User: The target is a response regulator from Bacillaceae, possibly just one domain of it, and the design is a 75-residue minibinder.

Target: MIKAILVDDEILALDYLTNLLRAFPIIHIINTYTDKTSILEDILSQTVDVVFLDIEMADGNGLDFAETIYSLSPSIQIVFVTAYAEYAIKAFEINSIDYLLKPVMPNRLAKTIQRLSDKINDNKVDRKLENQSLYIQCFYEFQVLKDGELLHFKTAKVKELFAYFVTFMNTYIPRDRIIDSLWPNYDSKKAKVNLHTTLSYLRKFLSAIGCTNCIKFSNQSYILSMDSIHCDLTIINEAVLNIEKVDQSNILHIEEVLKLYSGSYMEWNRYEWANEVAQKIENDIIILLEKVIDYYSDNDPYRALHYLHIQRRLSPYLDRNIEQSMQLLIQKGNHVEAMKIYNDYEQLLSEDLGIGPGERLARLYQSLLIG

Starting design: DRRRQLRFEREAARLARQFQRAFRRKVSRGNHFGNYKDLRRFRKTFRELIQAALNNPDPDDVIAAIRKALRKLLE

The two are predicted to dock like this:
Amino acid sequence: MIKAILVDDEILALDYLTNLLRAFPIIHIINTYTDKTSILEDILSQTVDVVFLDIEMADGNGLDFAETIYSLSPSIQIVFVTAYAEYAIKAFEINSIDYLLKPVMPNRLAKTIQRLSDKINDNKVDRKLENQSLYIQCFYEFQVLKDGELLHFKTAKVKELFAYFVTFMNTYIPRDRIIDSLWPNYDSKKAKVNLHTTLSYLRKFLSAIGCTNCIKFSNQSYILSMDSIHCDLTIINEAVLNIEKVDQSNILHIEEVLKLYSGSYMEWNRYEWANEVAQKIENDIIILLEKVIDYYSDNDPYRALHYLHIQRRLSPYLDRNIEQSMQLLIQKGNHVEAMKIYNDYEQLLSEDLGIGPGERLARLYQSLLIG
Amino acid sequence: DRRRQLRFEREAARLARQFQRAFRRKVSRGNHFGNYKDLRRFRKTFRELIQAALNNPDPDDVIAAIRKALRKLLE
């Protein structure tokens, strides 16, 4: 049973959506609203799973209201229902589960309802089957989920301190290094006070999720140790460390691991101390991609070309990437596309870097001109 | 070893991109601190350093030279 609230300042739009939702028995509509006045009371007084929300409302912007709902209860899913396609980018910033253009079509709404059901069921199934109470996401945006619910930190600095500890988990971190990383322009005494306050809140956060005494202090250093956590960083690092050769026995696993790399390490959070770590991990992903490309070059050249394209988006100035792409295209008899890839790359290097391709790559191109 | 070479290649590319942007800005504003020959000579030297870095077995020394050249351009 998915408990829903509908919000739209047009009564006819509410009636239309209400009638469409009657086709889905899993949905229970708690209330409908034409303004924002009483919605927060329903959220505070009972369980709400989803809000269907119009962006253009007479009493304010629906995107701003969605952020308010997220602040109060992040587990509530948002579905935007609007006439305006141009707000889709902002909707993704709020992490809404779906974005529906008016008029809402029944089969399109069915996909939204299925996504809602899958989200709720996946949280329940994953929690029970994996015996995992905590999931830590580090790629693109740092997030922590427990029992399928997004956790909130008392302050942004508490979140940042935890992100720092997760990044260097099971490693003693000198207190002064933590201070220099998180409070780089503060005097030493003020930064120490800030650290102690932030640690106090972090320890309370960890205790509330069952991690008592996870942060220990010894010899002017802190260490975070957490047992049985599920973390995308750990999964990627283990794959990078343990996989020397890609073969049929591990290729599917490696492809699943690569899907976890949804963006640069903590990209959204913009932690300056994370930039060096982000570069190291991106380099590790590029090398893992090299291994996948090599595997598929002999087995499925079109899949190899697919991963070459992904690698090029991460690092567009690699001669080897272009060489491998051209070689596979030449093998498939597509000399025209091989020449096009080289020419586009030559232009890119000239425009962005002021250089030309390396001699080896230039010779490969010349061989195509002769033949 | 492959990790070290990749790290170097990507760092050299990042620095080259910074240099190219700064160079374009100085050209578009006019060359107030030297003649056009000096700026072109400086660009040619920078390109040679980048190319040498891509082929050099000890790239860290070449990266340091590239950073020094970029700082001088930005002064």
């Amino acid at each position: 049973m998915i408990k829903a609230i509908l919000v739209d300042d047009e009564i006819l739009a509410l009636d239309y959506l209400t009638n469409l939702l009657r086709a889905f028995p899993i949905i229970h509509i708690i209330n409908t609203y034409t303004d924002k006045t009483s919605i927060l009371e329903d959220i505070l007084s009972q369980t709400v799973d989803v809000v269907f929300l119009d962006i253009e409302m007479a009493d304010g912007n629906g995107l701003d209201f969605a952020e308010t709902i997220y602040s109060l209860s992040p587990s509530i899913q948002i579905v935007f229902v609007t006439a305006y396609a141009e707000y889709a980018i902002k909707a993704f910033e709020i992490n809404s589960i779906d974005y529906l253009l008016k008029p809402v079509m029944p089969n399109r709404l069915a996909k939204t309802i299925q996504r809602l059901s899958d989200k709720i069921n996946d949280n329940k199934v994953d929690r029970k089957l994996e015996n995992q109470s905590l999931y830590i996401q580090c790629f693109y945006e740092f997030q922590v989920l427990k029992d399928g619910e997004l956790l909130h930190f008392k302050t942004a600095k508490v979140k940042e301190l935890f992100a720092y500890f997760v990044t260097f988990m099971n490693t003693y971190i000198p207190r002064d290094r933590i201070i220099d990383s998180l409070w780089p322009n503060y005097d030493s005494k003020k930064a120490k006070v800030n650290l102690h306050t932030t640690l106090s809140y972090l320890r309370k956060f960890l205790s509330a999720i069952g991690c008592t005494n996870c942060i220990k202090f010894s010899n002017q250093s802190y260490i975070l140790s957490m047992d049985s956590i599920h973390c995308d960083l750990t999964i990627i690092n283990e794959a990078v460390l343990n996989i020397e050769k890609v073969d049929q026995s591990n290729i599917l696993h490696i492809e699943e691991v690569l899907k976890l790399y949804s963006g640069s390490y903590m990209e959204w959070n913009r932690y300056e101390w994370a930039n060096e770590v982000a570069q190291k991990i991106e380099n590790d992903i590029i090398i893992l991609l090299e291994k996948v490309i090599d595997y598929y070059s002999d087995n499925d050249p079109y899949r190899a070309l697919h991963y070459l394209h992904i690698q090029r988006r991460l690092s567009p100035y690699l001669d080897r990437n272009i060489e491998q792409s051209m070689q596979l295209l030449i093998q498939k008899g597509n000399h025209v596309e091989a020449m096009k890839i080289y020419n586009d790359y030559e232009q890119l290097l000239s425009e962005d870097l002021g250089i030309g391709p390396g001699e080896r790559l230039a010779r490969l191109y010349q061989s195509l001109l002769i033949g | 070893d492959r990790r070290r070479q990749l790290r170097f290649e990507r760092e050299a590319a990042r620095l080259a991109r910074q240099f190219q942007r700064a160079f374009r800005r100085k050209v578009s504003r006019g060359n107030h601190f030297g003649n056009y020959k000096d700026l072109r000579r400086f660009r040619k030297t920078f390109r040679e350093l980048i190319q040498a870095a891509l082929n050099n077995p000890d790239p860290d020394d070449v990266i340091a030279a590239i950073r020094k050249a970029l700082r001088k351009l930005l002064e």

How does the binder sit?

Model: The structures and binding changes are all computed, not measured. Residues numbered up to 75 are the binder's, and higher numbers are the target's.

Binder helix 1 spans the site. R2, R3 and R10 form salt bridges with E290, D284 and E282, while L6 rests against N283, I286, I287 and L318. Further along, A13 meets Y317, and Q20 and R24 hydrogen-bond to the backbone around E351. Helix 2 lays R47 and I50 against the target loop at I355.

User: The first round is A13I+Q20N+R47Q. A13 touches Y317, Q20 bonds to the backbone of S350 and E351, and R47 to that of G354. What is the expected outcome?

Model: Binding likely improves, and this variant becomes the incumbent, the best design so far and the base for further substitutions. I13 reaches both Y317 and L353, N20 bonds to the backbone of E351 and D352, and Q47 keeps the G354 bond. R17 gains a hydrogen bond to Y317, though a few contacts elsewhere lapse. More hydrophobic coverage and a shorter amide may both help.

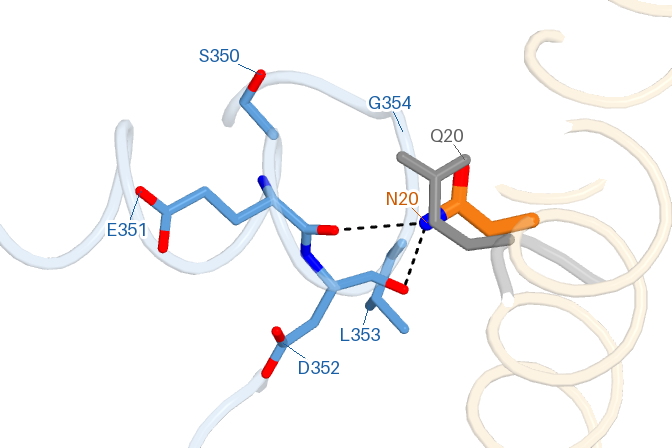
Q20N beside target residues S350 to G354, with the old side chain gray, the new one orange and the target's residues blue. The close-ups each come from a single predicted structure, whose polar contacts are dashed; the text follows the consensus of the predictions, so the two can differ.

User: R10 pairs with E282 and bonds to N283, while Q51 bonds to the G356 backbone. Would R10N+Q51R strengthen the grip?

Model: Yes, predicted binding strengthens, and both are kept. N10 gives up the salt bridge but still bonds to N283. R51 retains the backbone bond, pairs with D319 and lies along P357 and G358. Its length and positive charge plausibly anchor helix 2, although neither substitution is tested alone.

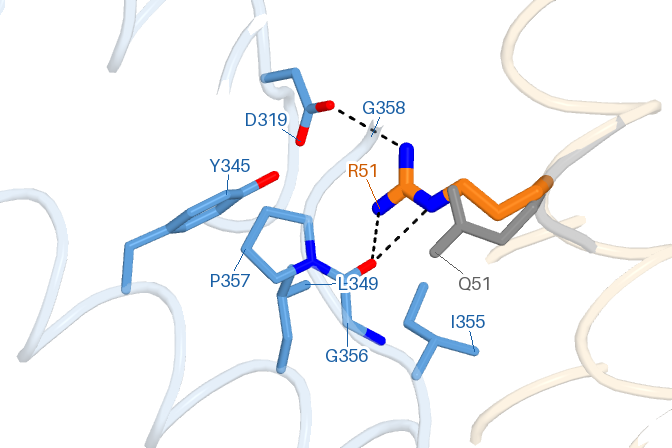
Q51R with target D319 and the loop from I355 to G358.

User: N10 bonds to N283, R17 to Y317, and N20 to the backbone of E351 and D352. Would N10G+R17H+N20Q make a stronger or weaker binder?

Model: Much weaker, by prediction, so the incumbent stays. G10 has no side chain to offer N283, H17 trades its hydrogen bond for packing against Y317, D352 and L353, and Q20 only grazes the target. Losing hydrogen bonds all along helix 1 probably explains the drop.

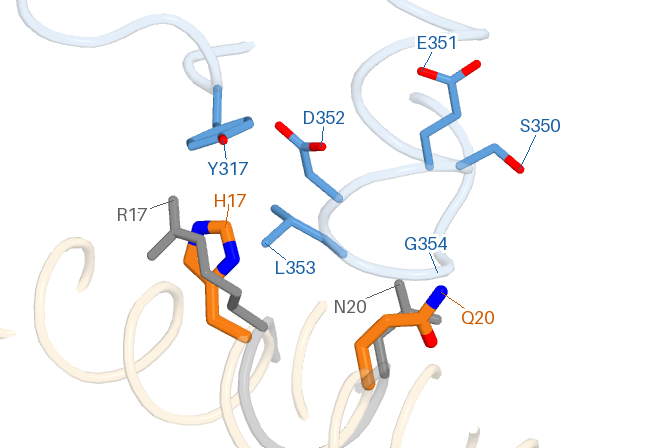
N20Q and R17H near target Y317 and S350 to G354.

User: R3 pairs with D284 and touches I287, E9 touches L318 and pairs with R320, and I66, in helix 3, makes no lasting contact. Which way does binding move with R3Q+E9F+I66M?

Model: Upward in the model, and all three carry forward. Q3 hydrogen-bonds to D284 and the K280 backbone. F9 settles against Y317 and L318, a largely hydrophobic patch that probably suits a ring better than a carboxylate. M66 stays off the interface.

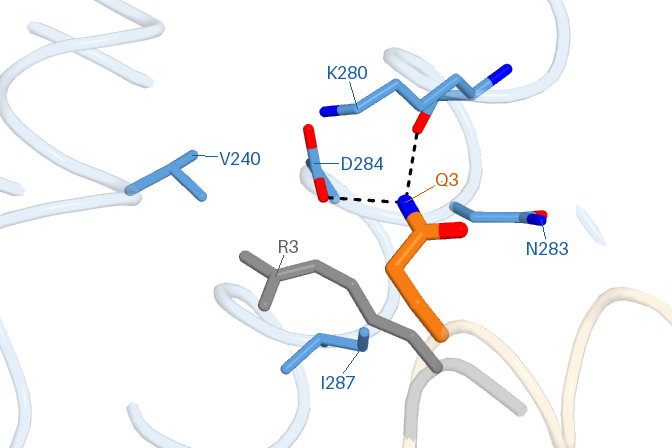
R3Q among target K280, N283, D284 and I287.

User: F9 now covers Y317 and L318, I13 touches Y317 and L353, and R51 holds D319 and G356 to G358. What should I expect from F9Y+I13V+R51Y?

Model: Binding is likely impaired, and the incumbent stands. Y9 adds contact with S315 and a bond to the Y317 backbone, but V13 falls short of L353 and Y51 merely brushes G358. Losing arginine's salt bridge and backbone bond may outweigh the gains.

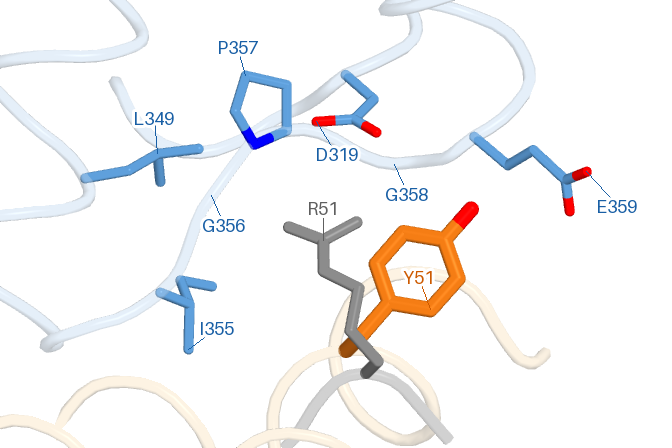
R51Y near target D319 and I355 to E359.

User: In helix 2, L54 skims I355 and N55 has no stable partner. Would L54M+N55D tighten the grip?

Model: No, predicted binding stays roughly where it was, and neither is adopted. M54 sits more fully against I355, while D55 brings a negative charge near D319. The effects may cancel, or both may be small.

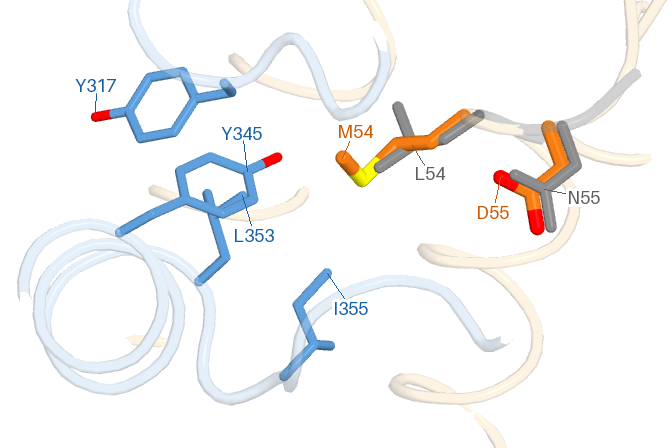
L54M and N55D with target Y317, Y345, L353 and I355.

User: R17 bonds to Y317 and touches L353, N20 holds the backbone of E351 and D352, and R43 grazes G354. Is R17E+N20E+R43F stronger or weaker?

Model: Far weaker in the prediction, so it is dropped. The model cannot place this binder reliably, leaving no contacts to interpret. One possibility is that target E351 and D352 repel the new glutamates.

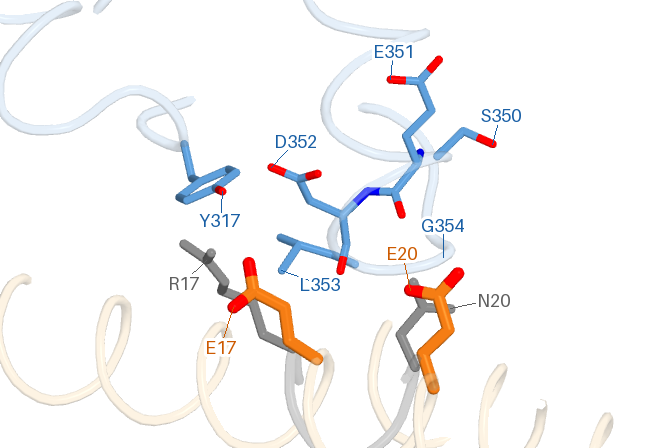
N20E and R17E laid onto the incumbent's pose, beside target Y317 and S350 to G354.

User: I13 contacts Y317 and L353, and L54 lightly meets I355. In which direction does I13L+L54G take binding?

Model: Sharply downward, as modelled, and the incumbent remains. L13 touches the same residues, G54 touches nothing steadily, and A16 and R51 slip off L353 and G358 respectively. These contacts hardly explain so large a fall. Glycine may destabilize helix 2, or leucine's shape may fit less well.

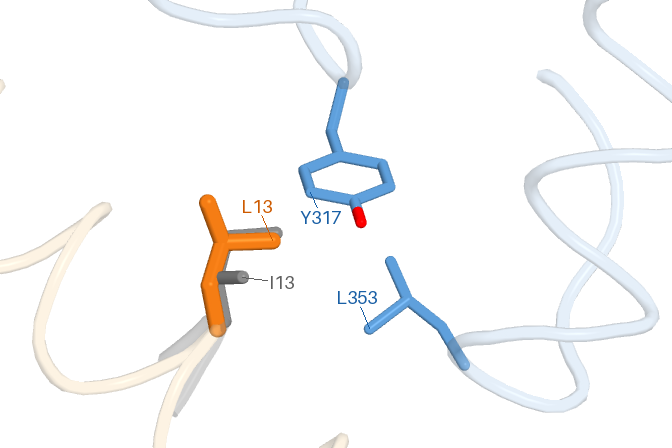
I13L beside target Y317 and L353.

User: N10 bonds to N283, I13 meets Y317 and L353, and N20 bonds to the backbone of E351 and D352. What is the outlook for N10Y+I13V+N20L?

Model: Binding is likely to be severely impaired, so nothing carries forward. No dependable bound arrangement emerges. Removing both hydrogen-bonding amides is a plausible cause, but the smaller valine could contribute too.

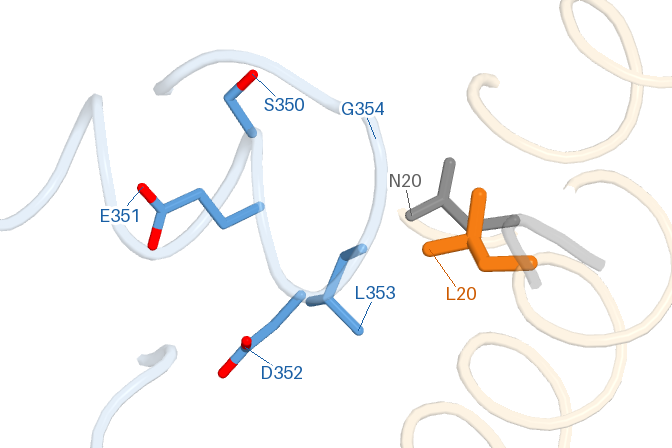
N20L with target residues S350 to G354.

User: R2 pairs with E290, L6 rests on N283, I286 and I287, F9 on Y317 and L318, and A16 on L353. Would R2F+L6M+F9Y+A16G strengthen the hold?

Model: No, the predicted hold weakens, and the incumbent is retained. F2 touches N283 and I287 but cannot form the salt bridge, M6 keeps only N283, Y9 loses steady contact, and G16 scarcely reaches the target. Helix 1 seems less well seated. Since Y9 makes good contacts in round five, its fit probably depends on the accompanying substitutions.

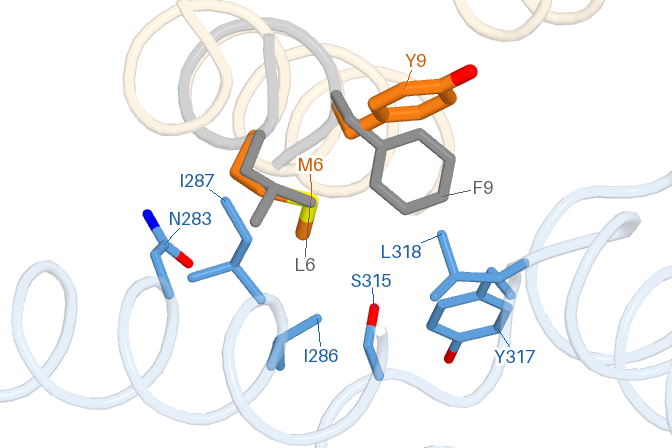
L6M and F9Y with target N283, I286, I287, Y317 and L318.

User: Q3 bonds to K280 and D284, R17 bonds to Y317, and A22 has no regular target contact. Would you call Q3H+R17K+A22T stronger or weaker?

Model: Neither, as computed binding is comparable, and the incumbent stays. H3 loses the K280 bond but keeps D284 and touches I287, K17 still bonds to Y317, and T22 remains uninvolved. The replacements appear to do similar jobs.

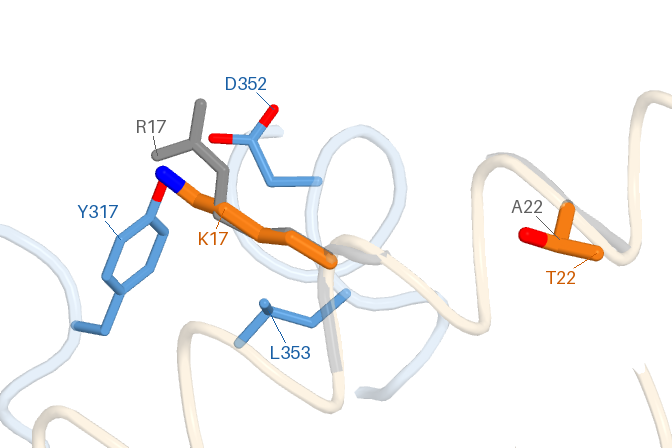
R17K and A22T with target Y317, D352 and L353.

User: L6 lies against N283, I286 and I287, and R24 bonds to the E351 backbone. Which way does L6I+R24K shift binding?

Model: No shift is predicted, so the pair is set aside. Both new residues keep the same partners, suggesting that these positions tolerate close chemical relatives.

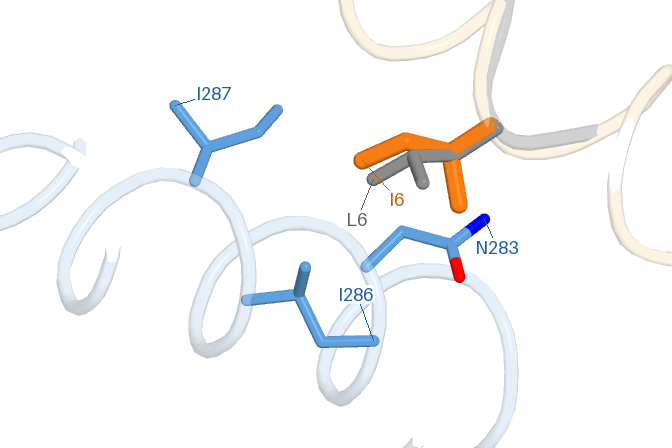
L6I against target N283, I286 and I287.

User: D1 has no settled partner, Q3 bonds to K280 and D284, and Q47 bonds to the G354 backbone and touches I355. What is expected of D1S+Q3Y+Q47T?

Model: Binding likely suffers, and the incumbent holds. S1 stays free, Y3 replaces hydrogen bonds with packing on K280, N283 and I287, and T47 hardly reaches the loop. R51 also loses its links to D319, G356 and G358. Threonine may be too short to secure helix 2, though the losses at position 3 could matter as well.

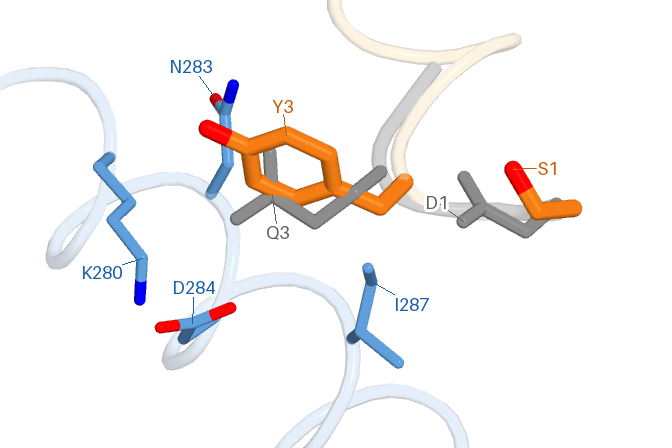
Q3Y and D1S with target K280, N283, D284 and I287.

User: A16 and R17 touch L353, R17 also bonds to Y317, R24 bonds to the E351 backbone, and I50 meets I355. Would A16G+R17L+R24K+I50L improve the grip?

Model: Yes, modelled binding strengthens, and all four are kept. L17 lies against D352 and L353, and L50 spans L353 and I355. K24 preserves the backbone bond, G16 makes only glancing contact, and I13 lets go of L353. Leucines closing on L353 from both helices may supply the gain, but none of the four is tested separately.

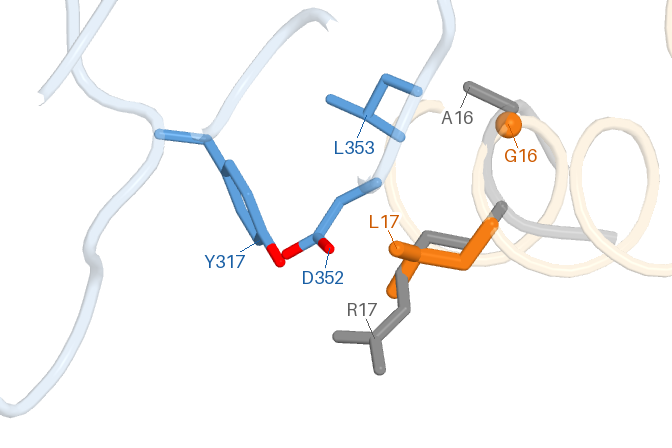
R17L and A16G beside target Y317, D352 and L353.

User: Which design is best overall, and what does this target want?

Model: The best is this last incumbent, predicted to bind far better than the start. It carries R3Q+E9F+R10N+A13I+A16G+R17L+Q20N+R24K+R47Q+I50L+Q51R+I66M.

Final design: DRQRQLRFFNEAIRLGLQFNRAFKRKVSRGNHFGNYKDLRRFRKTFQELLRAALNNPDPDDVIAAMRKALRKLLE

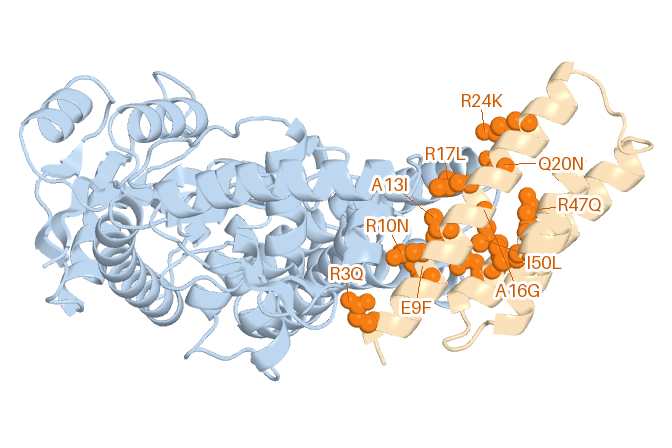
The whole final complex, with the target pale blue, the binder pale orange and side chains that differ from the start as orange spheres.

Because the substitutions come in groups, preferences at single positions are inferences. The predictions favor a hydrophobic center: leucine or isoleucine at binder position 6 against I286 and I287, F9 and I13 on Y317, and L17 and L50 around L353.

Around that center, they favor polar side chains of suitable reach. Glutamine or histidine at 3 serves D284, and N10 serves N283. N20, Q47 and lysine or arginine at 24 bond to the target backbone between E351 and G354, while R2 and R51 pair with E290 and D319.

They disfavor combinations that replace N20, put acids near E351 and D352, disturb the hold of Q47 and R51 on the loop, swap I13 for valine or leucine, or place glycine at 10 or 54.